Biochemist: How does a small binder grip a site that mixes greasy side chains, exposed strand backbone and several arginines? The target is the PID domain of the Caenorhabditis elegans Fe65 homolog: VRFAVRSLGWTDISEDELTAEKSSRAVNRAIVDLTTRSDIDSIPKWGDGRELIMELDDNELALLDPDSMNVIHSERIQAIRVWGVGRDNGRDFAYVSRDRGTRRFMCHVFRCDTSAKTIANTLRDIC

The starting minibinder has 63 residues: SPDGKPFRVMRKGKAMYFDTVEEVEKVLRKYIKDEKEREALIVIFREMSKNGGFFMSADLDDQ

Predicted starting complex, target first:
């Protein structure tokens, strides 16, 4: 299943940063900065306001470049440890994956207008 | 989600649904044995709930 999404950005956070006393500040800042960015002054990059295609199946979440259809990034569904859709916005979807080997987390936030609930429902059915 | 509960935790293929983040935190503390992984996931879930909350899910299986 494929969805048109706009990547608002992503961040990579170490497990140690998350468990330190100032860890909630780091995660909160990363998520707040990504979801509240209203000023896009530069050319969008991957994960920086760029439009992508999100492809979901039982095993993978893939992000495709809509022009080339090349895979820019992929995640195993089993690596996704947390995901959610905003209550008041309904437009944003976020997931957090974990790399077992490095113990790092990646948080990725998307703007998905009416498709955010559909993405969430699809993940709920898969996961 | 059943009864409109906003929070789900998946464990061994089974879904548990909750009304509050605090309930989710208790479940994470109960079932995730690795201390750093556990505390990191609790922080992530808590912070994400501040910006969302229509529906959120955590997966306890570490693959």
């Amino acid at each position: 299943v494929r969805f048109a999404v706009r990547s608002l950005g992503w961040t990579d956070i170490s497990e140690d940063e998350l468990t330190a006393e100032k860890s909630s500040r780091a995660v909160n800042r990363a998520i707040v900065d990504l979801t509240t960015r209203s000023d896009i002054d530069s050319i969008p990059k991957w994960g920086d306001g760029r439009e992508l295609i999100m492809e979901l199946d039982d095993n993978e979440l893939a992000l495709l470049d809509p022009d080339s259809m090349n895979v820019i990034h992929s995640e195993r569904i089993q690596a996704i440890r947390v995901w959610g859709v905003g209550r008041d916005n309904g437009r944003d979807f976020a997931y957090v994956s974990r790399d077992r080997g490095t113990r790092r987390f990646m948080c990725h936030v998307f703007r998905c207008d009416t498709s955010a609930k559909t993405i969430a429902n699809t993940l709920r059915d898969i996961c | 989600s059943p009864d409109g509960k906003p929070f789900r935790v998946m464990r061994k293929g089974k879904a548990m649904y909750f009304d509050t983040v605090e309930e989710v935190e208790k479940v994470l503390r109960k079932y995730i044995k690795d201390e750093k992984e556990r505390e990191a996931l609790i922080v992530i879930f808590r912070e994400m709930s501040k910006n969302g909350g229509f529906f959120m899910s955590a997966d306890l299986d570490d693959q």

Structural biologist: Its second helix lies against the target's L18, V82, V96 and F105, while the following loop and third strand pair with the target's backbone from R81 to V85. All structures and outcomes here are computed, not measured. Changed residues are always the binder's, and their contact partners the target's.

Biochemist: Helix residue M48 touches V82, W83 and A94; loop residue F55 touches W83 and R124; S57 pairs with W83. With M48V, F55Y and S57Y, would binding get stronger?

Structural biologist: No, it is predicted to weaken. V48 meets T35 instead, and Y55 turns toward R87, while Y57 keeps the pairing. Lost hydrophobic contact may be responsible.

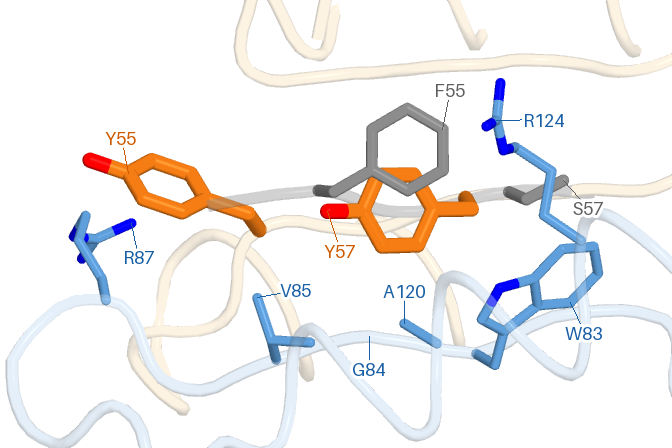
F55Y and S57Y near the target's W83, V85 and R87, with old side chains gray, new ones orange and target residues blue. Only one of the repeated predictions is pictured each time, with dashes for its possible hydrogen bonds; only those that persist from model to model count as bonds in the text.

Biochemist: Loop residue D34 salt-bridges R103; on the helix, F45 touches V82 and E47 touches N28. Do D34W, F45R and E47M sacrifice binding strength?

Structural biologist: Yes, predicted strength falls sharply. No reliable bound arrangement emerges, so contacts cannot explain why.

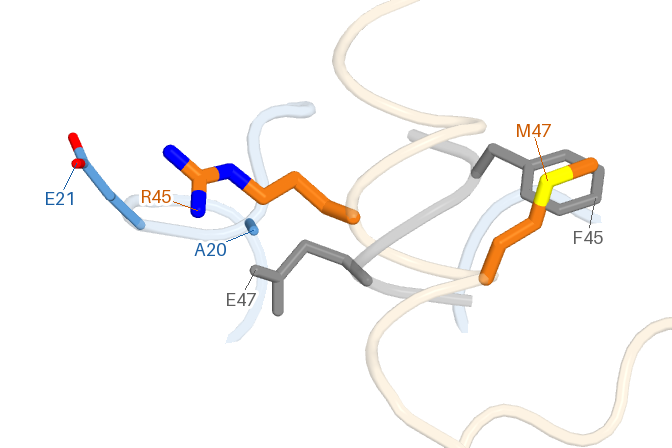
F45R and E47M near the target's A20 and E21, with the old binder overlaid on the new pose.

Biochemist: Helix residue E37 salt-bridges R81, E47 touches N28, and loop residue G53 hydrogen-bonds to V85. Would E37K, E47I and G53Q bind weaker than the reference, our best design so far, or stronger?

Structural biologist: Much weaker, the prediction says. The binder shifts, with I47 against A30, Q53 against D88 and K37 near R98, where repulsion may contribute.

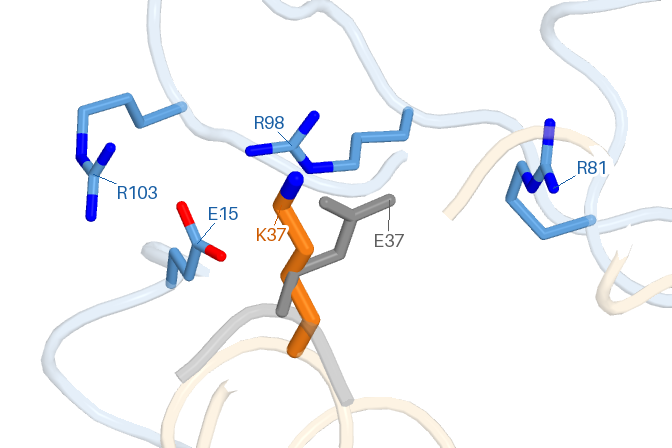
E37K among the target's E15, R81, R98 and R103.

Biochemist: R8, on the first strand, touches R124 and hydrogen-bonds to its backbone. In deciding what to keep, should we expect R8A to bind worse?

Structural biologist: Yes, slightly worse in the model. A8 makes no lasting contact, which probably explains the cost.

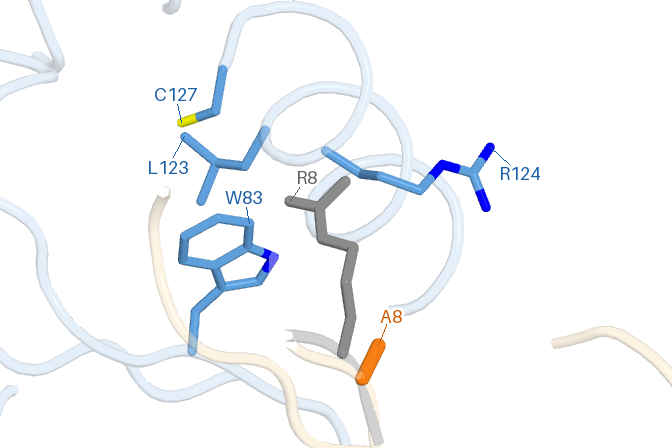
R8A near the target's W83, R124 and C127.

Biochemist: G53 offers V85 only a backbone bond. Is the G53A mutant a stronger binder?

Structural biologist: No, it is predicted to bind about as well. A53 merely grazes V85, G86 and R87, so glycine seems dispensable.

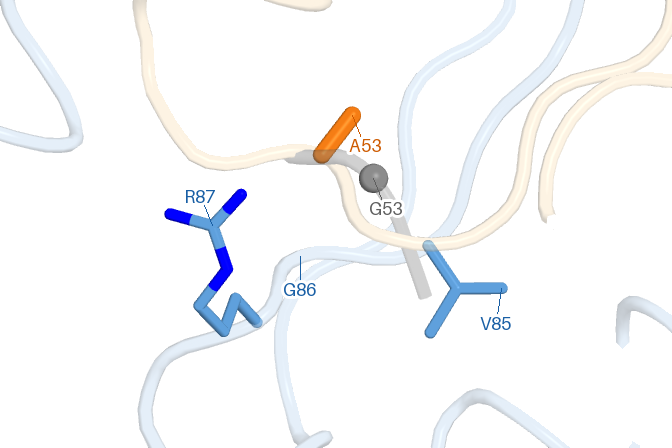
G53A beside the target's V85, G86 and R87.

Biochemist: Loop residue P2 has no regular partner; on the helix, A40 touches L18 and F105, and V43 brushes L18. Would P2L, A40E and V43K strengthen binding?

Structural biologist: No, modelled binding weakens greatly. L2 reaches K117 and R124, and K43 salt-bridges E15, but E40 also approaches E15. An acid there may suit neither that charge nor the greasy patch.

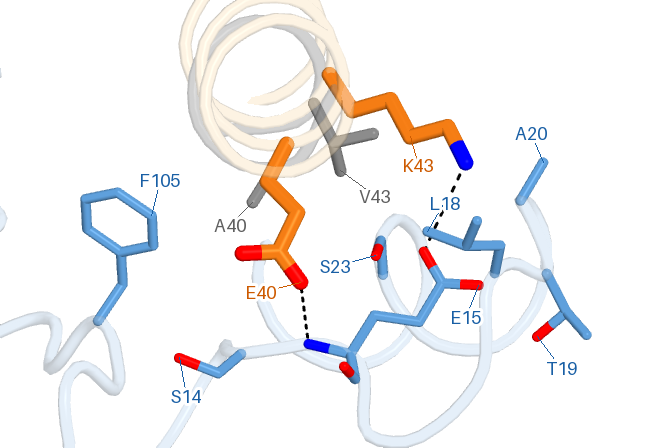
A40E and V43K near the target's E15, L18 and F105.

Biochemist: G13 sits in a loop without target contacts. Does G13N sacrifice strength?

Structural biologist: No, predicted strength is preserved, presumably because N13 also stays clear of the interface.

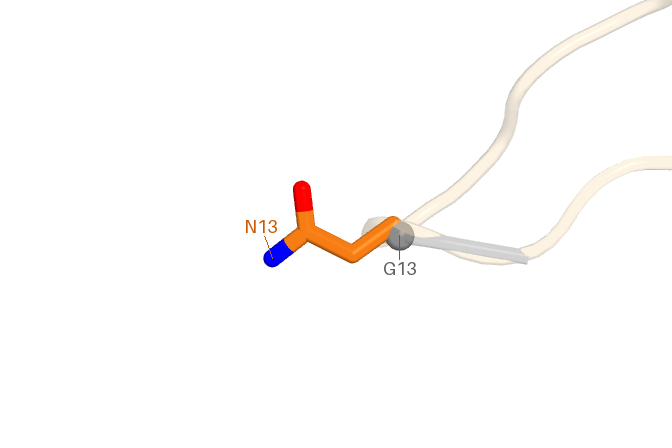
G13N, with no target residue close enough to draw.

Biochemist: F55 rests against W83 and R124. Would F55W bind weaker than the reference, or stronger?

Structural biologist: Weaker, by prediction. W55 keeps the backbone bond to V85 but leaves those partners for R87, suggesting the larger ring fits poorly.

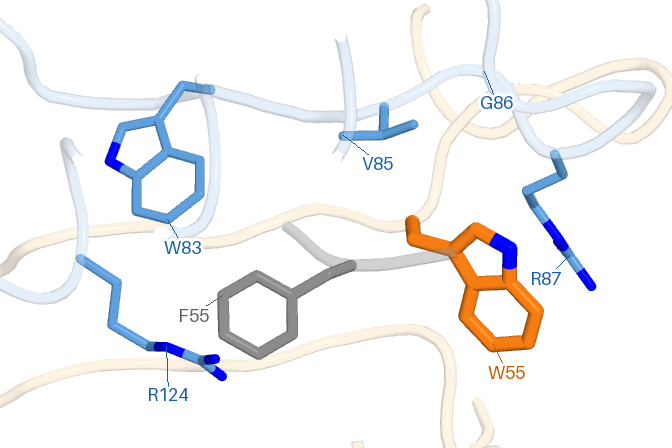
F55W near the target's W83, R87 and R124.

Biochemist: A40 touches L18 and F105, as does its helix neighbour I44, which adds V82 and V96; strand residue M56 touches G84. Should we expect worse binding from A40Q, I44T and M56V?

Structural biologist: Yes, far worse in the model. The binder shifts: Q40 hydrogen-bonds to I13 and S23, T44 retains only V82, and V56 skims the strand. Polar side chains probably cover this hydrophobic patch badly.

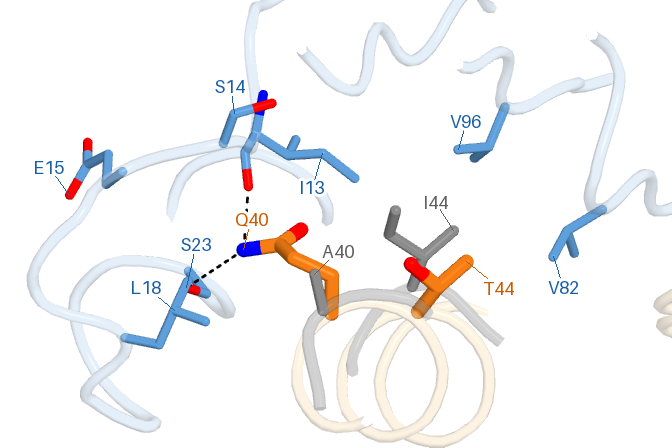
A40Q and I44T near the target's I13, L18, S23 and V82.

Biochemist: Loop residues G53, F54 and F55 all bond to V85's backbone; F54 also touches R87 and K117, and F55 touches W83 and R124. Is the G53F, F54Y, F55H mutant stronger?

Structural biologist: Yes, it is predicted slightly stronger and replaces the starting design as the reference. F53 spreads across G84, V85, G86, D92, F93 and A94, Y54 touches G86, and H55 makes little contact. Target glycines leave room for a ring, which may help, though no change is isolated.

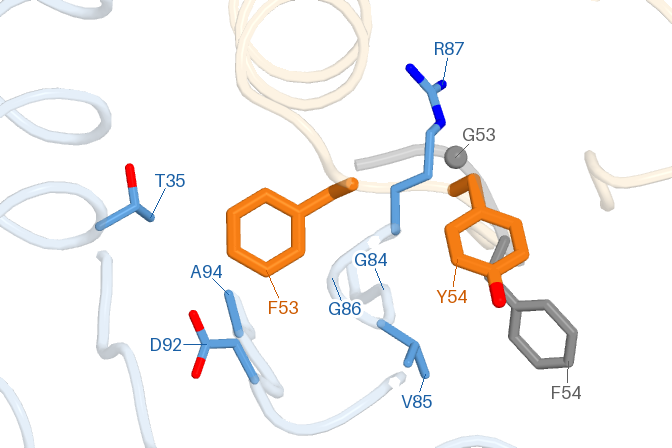
G53F and F54Y near the target's G84, G86 and A94, with the old binder overlaid on the new pose.

Biochemist: H55 only brushes W83, G84 and V85. With H55F, would binding get stronger?

Structural biologist: No, computed binding stays about the same. F55 now touches V82, so histidine seems unlikely to explain the previous gain.

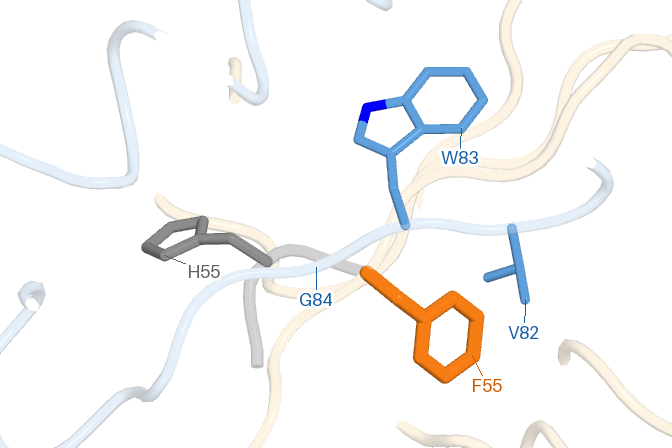
H55F beside the target's V82, W83 and G84, with the old binder overlaid on the new pose.

Biochemist: F53 covers the glycine patch, Y54 touches G86, and H55 skims the strand. Do F53W, Y54D and H55F sacrifice strength?

Structural biologist: No, predicted strength holds. W53 covers the same patch plus I31, D54 salt-bridges R87, and F55 meets V82. The binder's S57 loses its pairing with W83, perhaps offsetting the gains.

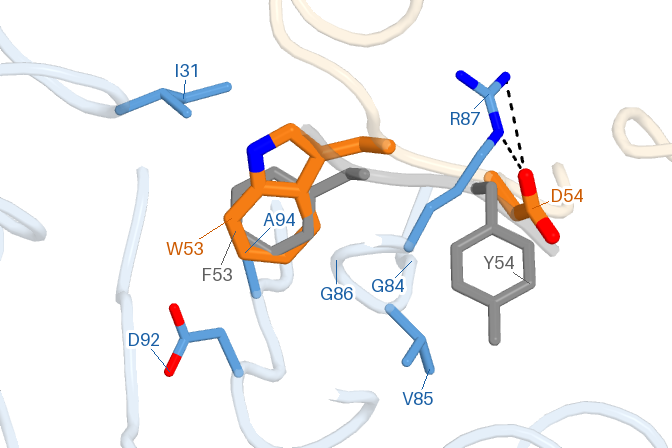
F53W and Y54D near the target's I31, R87 and A94.

Biochemist: Strand residues S57 and D59 pair with W83 and R81, and loop residue D61 grazes Q78. Would S57F, D59N and D61N bind weaker or stronger?

Structural biologist: Probably neither; the predictions are roughly equal. F57 adds R124, N59 bonds to I80's backbone, and N61 brushes C127, without evident benefit.

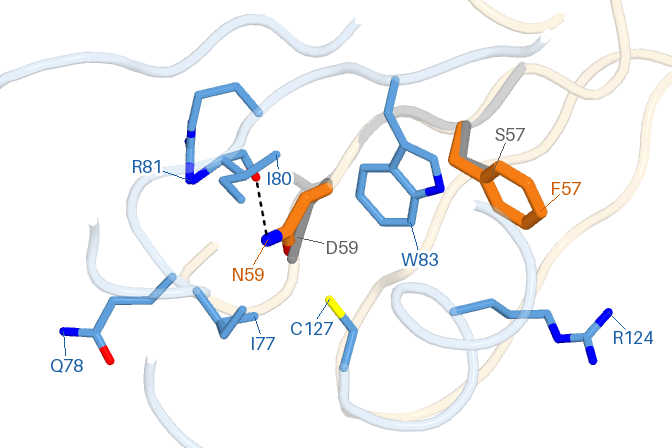
D59N and S57F near the target's I80, R81, W83 and R124.

Biochemist: Y54 bonds to V85's backbone and touches G86. Should Y54F bind worse than the reference?

Structural biologist: No, about the same is expected. F54 keeps that bond and leans on R87, so the hydroxyl seems unnecessary.

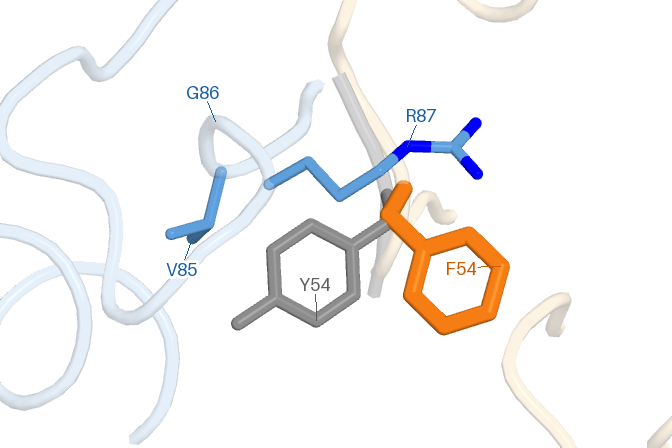
Y54F beside the target's V85, G86 and R87.

Biochemist: First-strand M10 grazes C127; on the helix, K36 salt-bridges D16 and M48 touches I31 and V82. Is the M10W, K36Q, M48R mutant stronger?

Structural biologist: No, it is predicted far weaker, with no dependable placement on the target. Burying a charge at 48 could be costly, but no contacts confirm that.

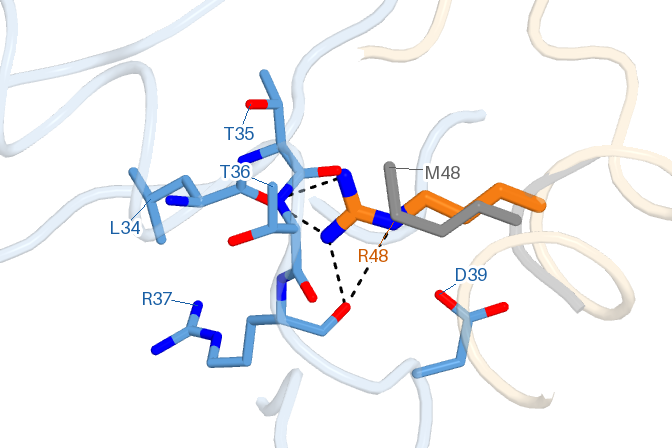
M48R near the target's L34, T35 and R37, with the old binder overlaid on the new pose.

Biochemist: E37 salt-bridges R81 and touches R98. Would E37Q strengthen binding?

Structural biologist: No, modelled binding stays about level. Q37 hydrogen-bonds to R81 and still touches R98, so a neutral polar group apparently suffices.

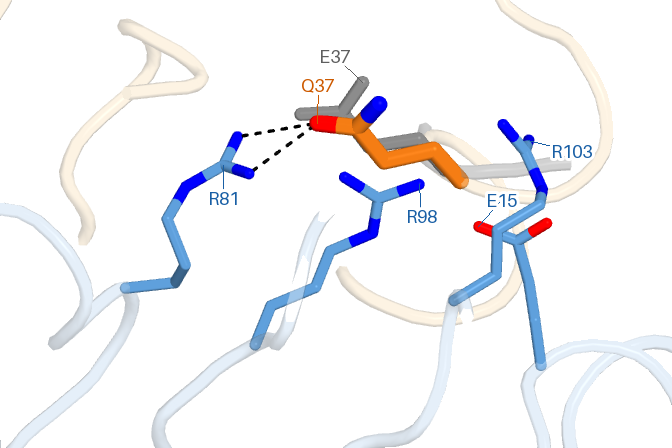
E37Q near the target's R81 and R98.

Biochemist: Y54 touches G86, D59 pairs with R81, and D61 grazes Q78. Do Y54D, D59N and D61N sacrifice strength?

Structural biologist: No, predicted strength improves, and this becomes the reference. D54 salt-bridges R87, while N59 and N61 hydrogen-bond to the backbones of I80 and C127. Amides can donate bonds that carboxylates cannot, which may help. Yet each change appears in an earlier mutant without gain, so credit belongs to the combination.

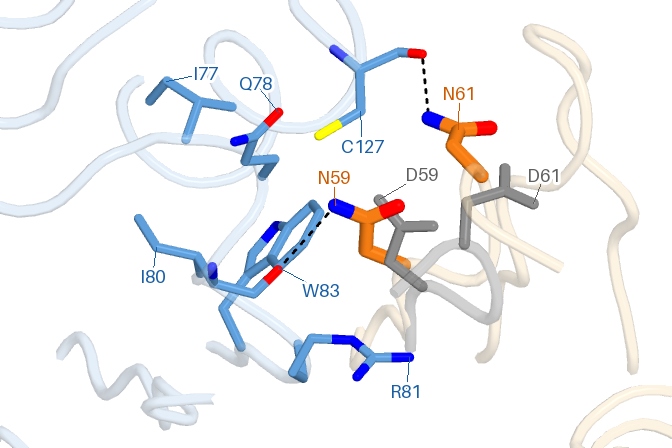
D59N and D61N near the target's I80, R81 and C127.

Biochemist: R8 now lies against the like-charged R124, without its earlier hydrogen bond. Would R8A bind weaker here, or stronger?

Structural biologist: Slightly stronger, by prediction, so it is carried forward. A8 touches R124, and the binder's P6 gains a backbone bond to it. Removing arginine plausibly relieves repulsion here, whereas in the starting design it costs a bond.

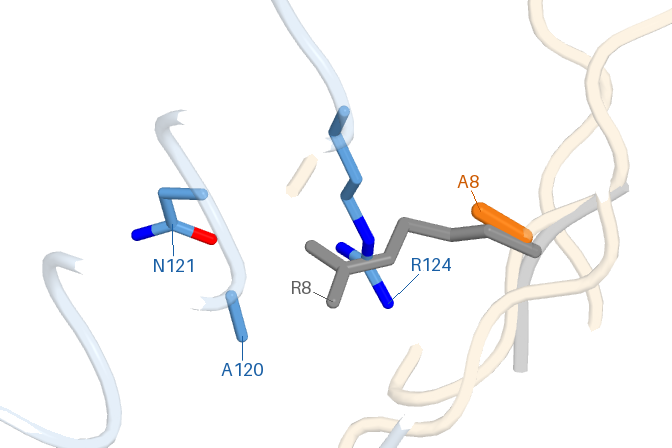
R8A near the target's A120, N121 and R124.

Biochemist: I44 touches L18, V82, V96 and F105; helix residue S49 hydrogen-bonds to R87, which D54 salt-bridges. Before we choose what to keep, should I44W, S49E and D54M bind worse?

Structural biologist: No, the prediction about matches the reference. W44 extends to I13, V27, I31 and C107, E49 loses contact, and M54 touches R87 without a salt bridge. Gains and losses may cancel.

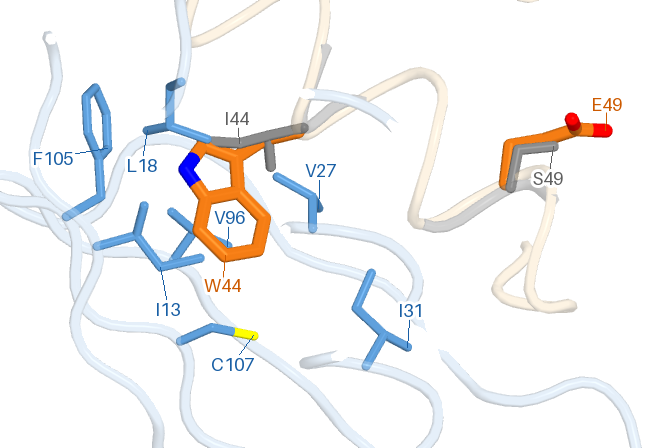
I44W and S49E, with the target's L18, V27, I31 and F105.

Biochemist: Which design is best overall?

Structural biologist: The one carrying R8A, G53F, F54D, F55H, D59N and D61N, predicted to bind far better than the start, with a confidently modelled interface: SPDGKPFAVMRKGKAMYFDTVEEVEKVLRKYIKDEKEREALIVIFREMSKNGFDHMSANLNDQ

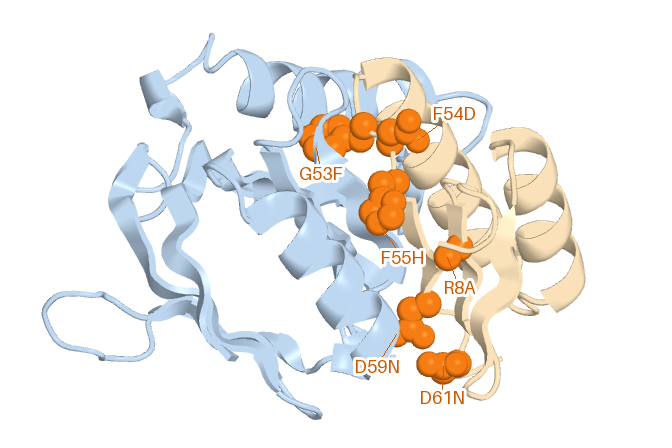
The final complex, target pale blue and binder pale orange, with side chains that differ from the start as orange spheres.

Biochemist: What does this target want from a binder?

Structural biologist: The predictions favor a nonpolar helix face, small at 40 and larger at 41, 44, 45 and 48, against the target's L18, I31, V82 and F105. They favor an aromatic ring at 53 and backbone pairing through 54, 57 and 59. Aspartate at 54 works together with asparagines at 59 and 61, and in that setting alanine suits 8. Position 37 accepts glutamate or glutamine. Avoid tryptophan at 55 and, less certainly because those changes come in groups, lysine at 37 and polar or charged residues on the greasy helix face.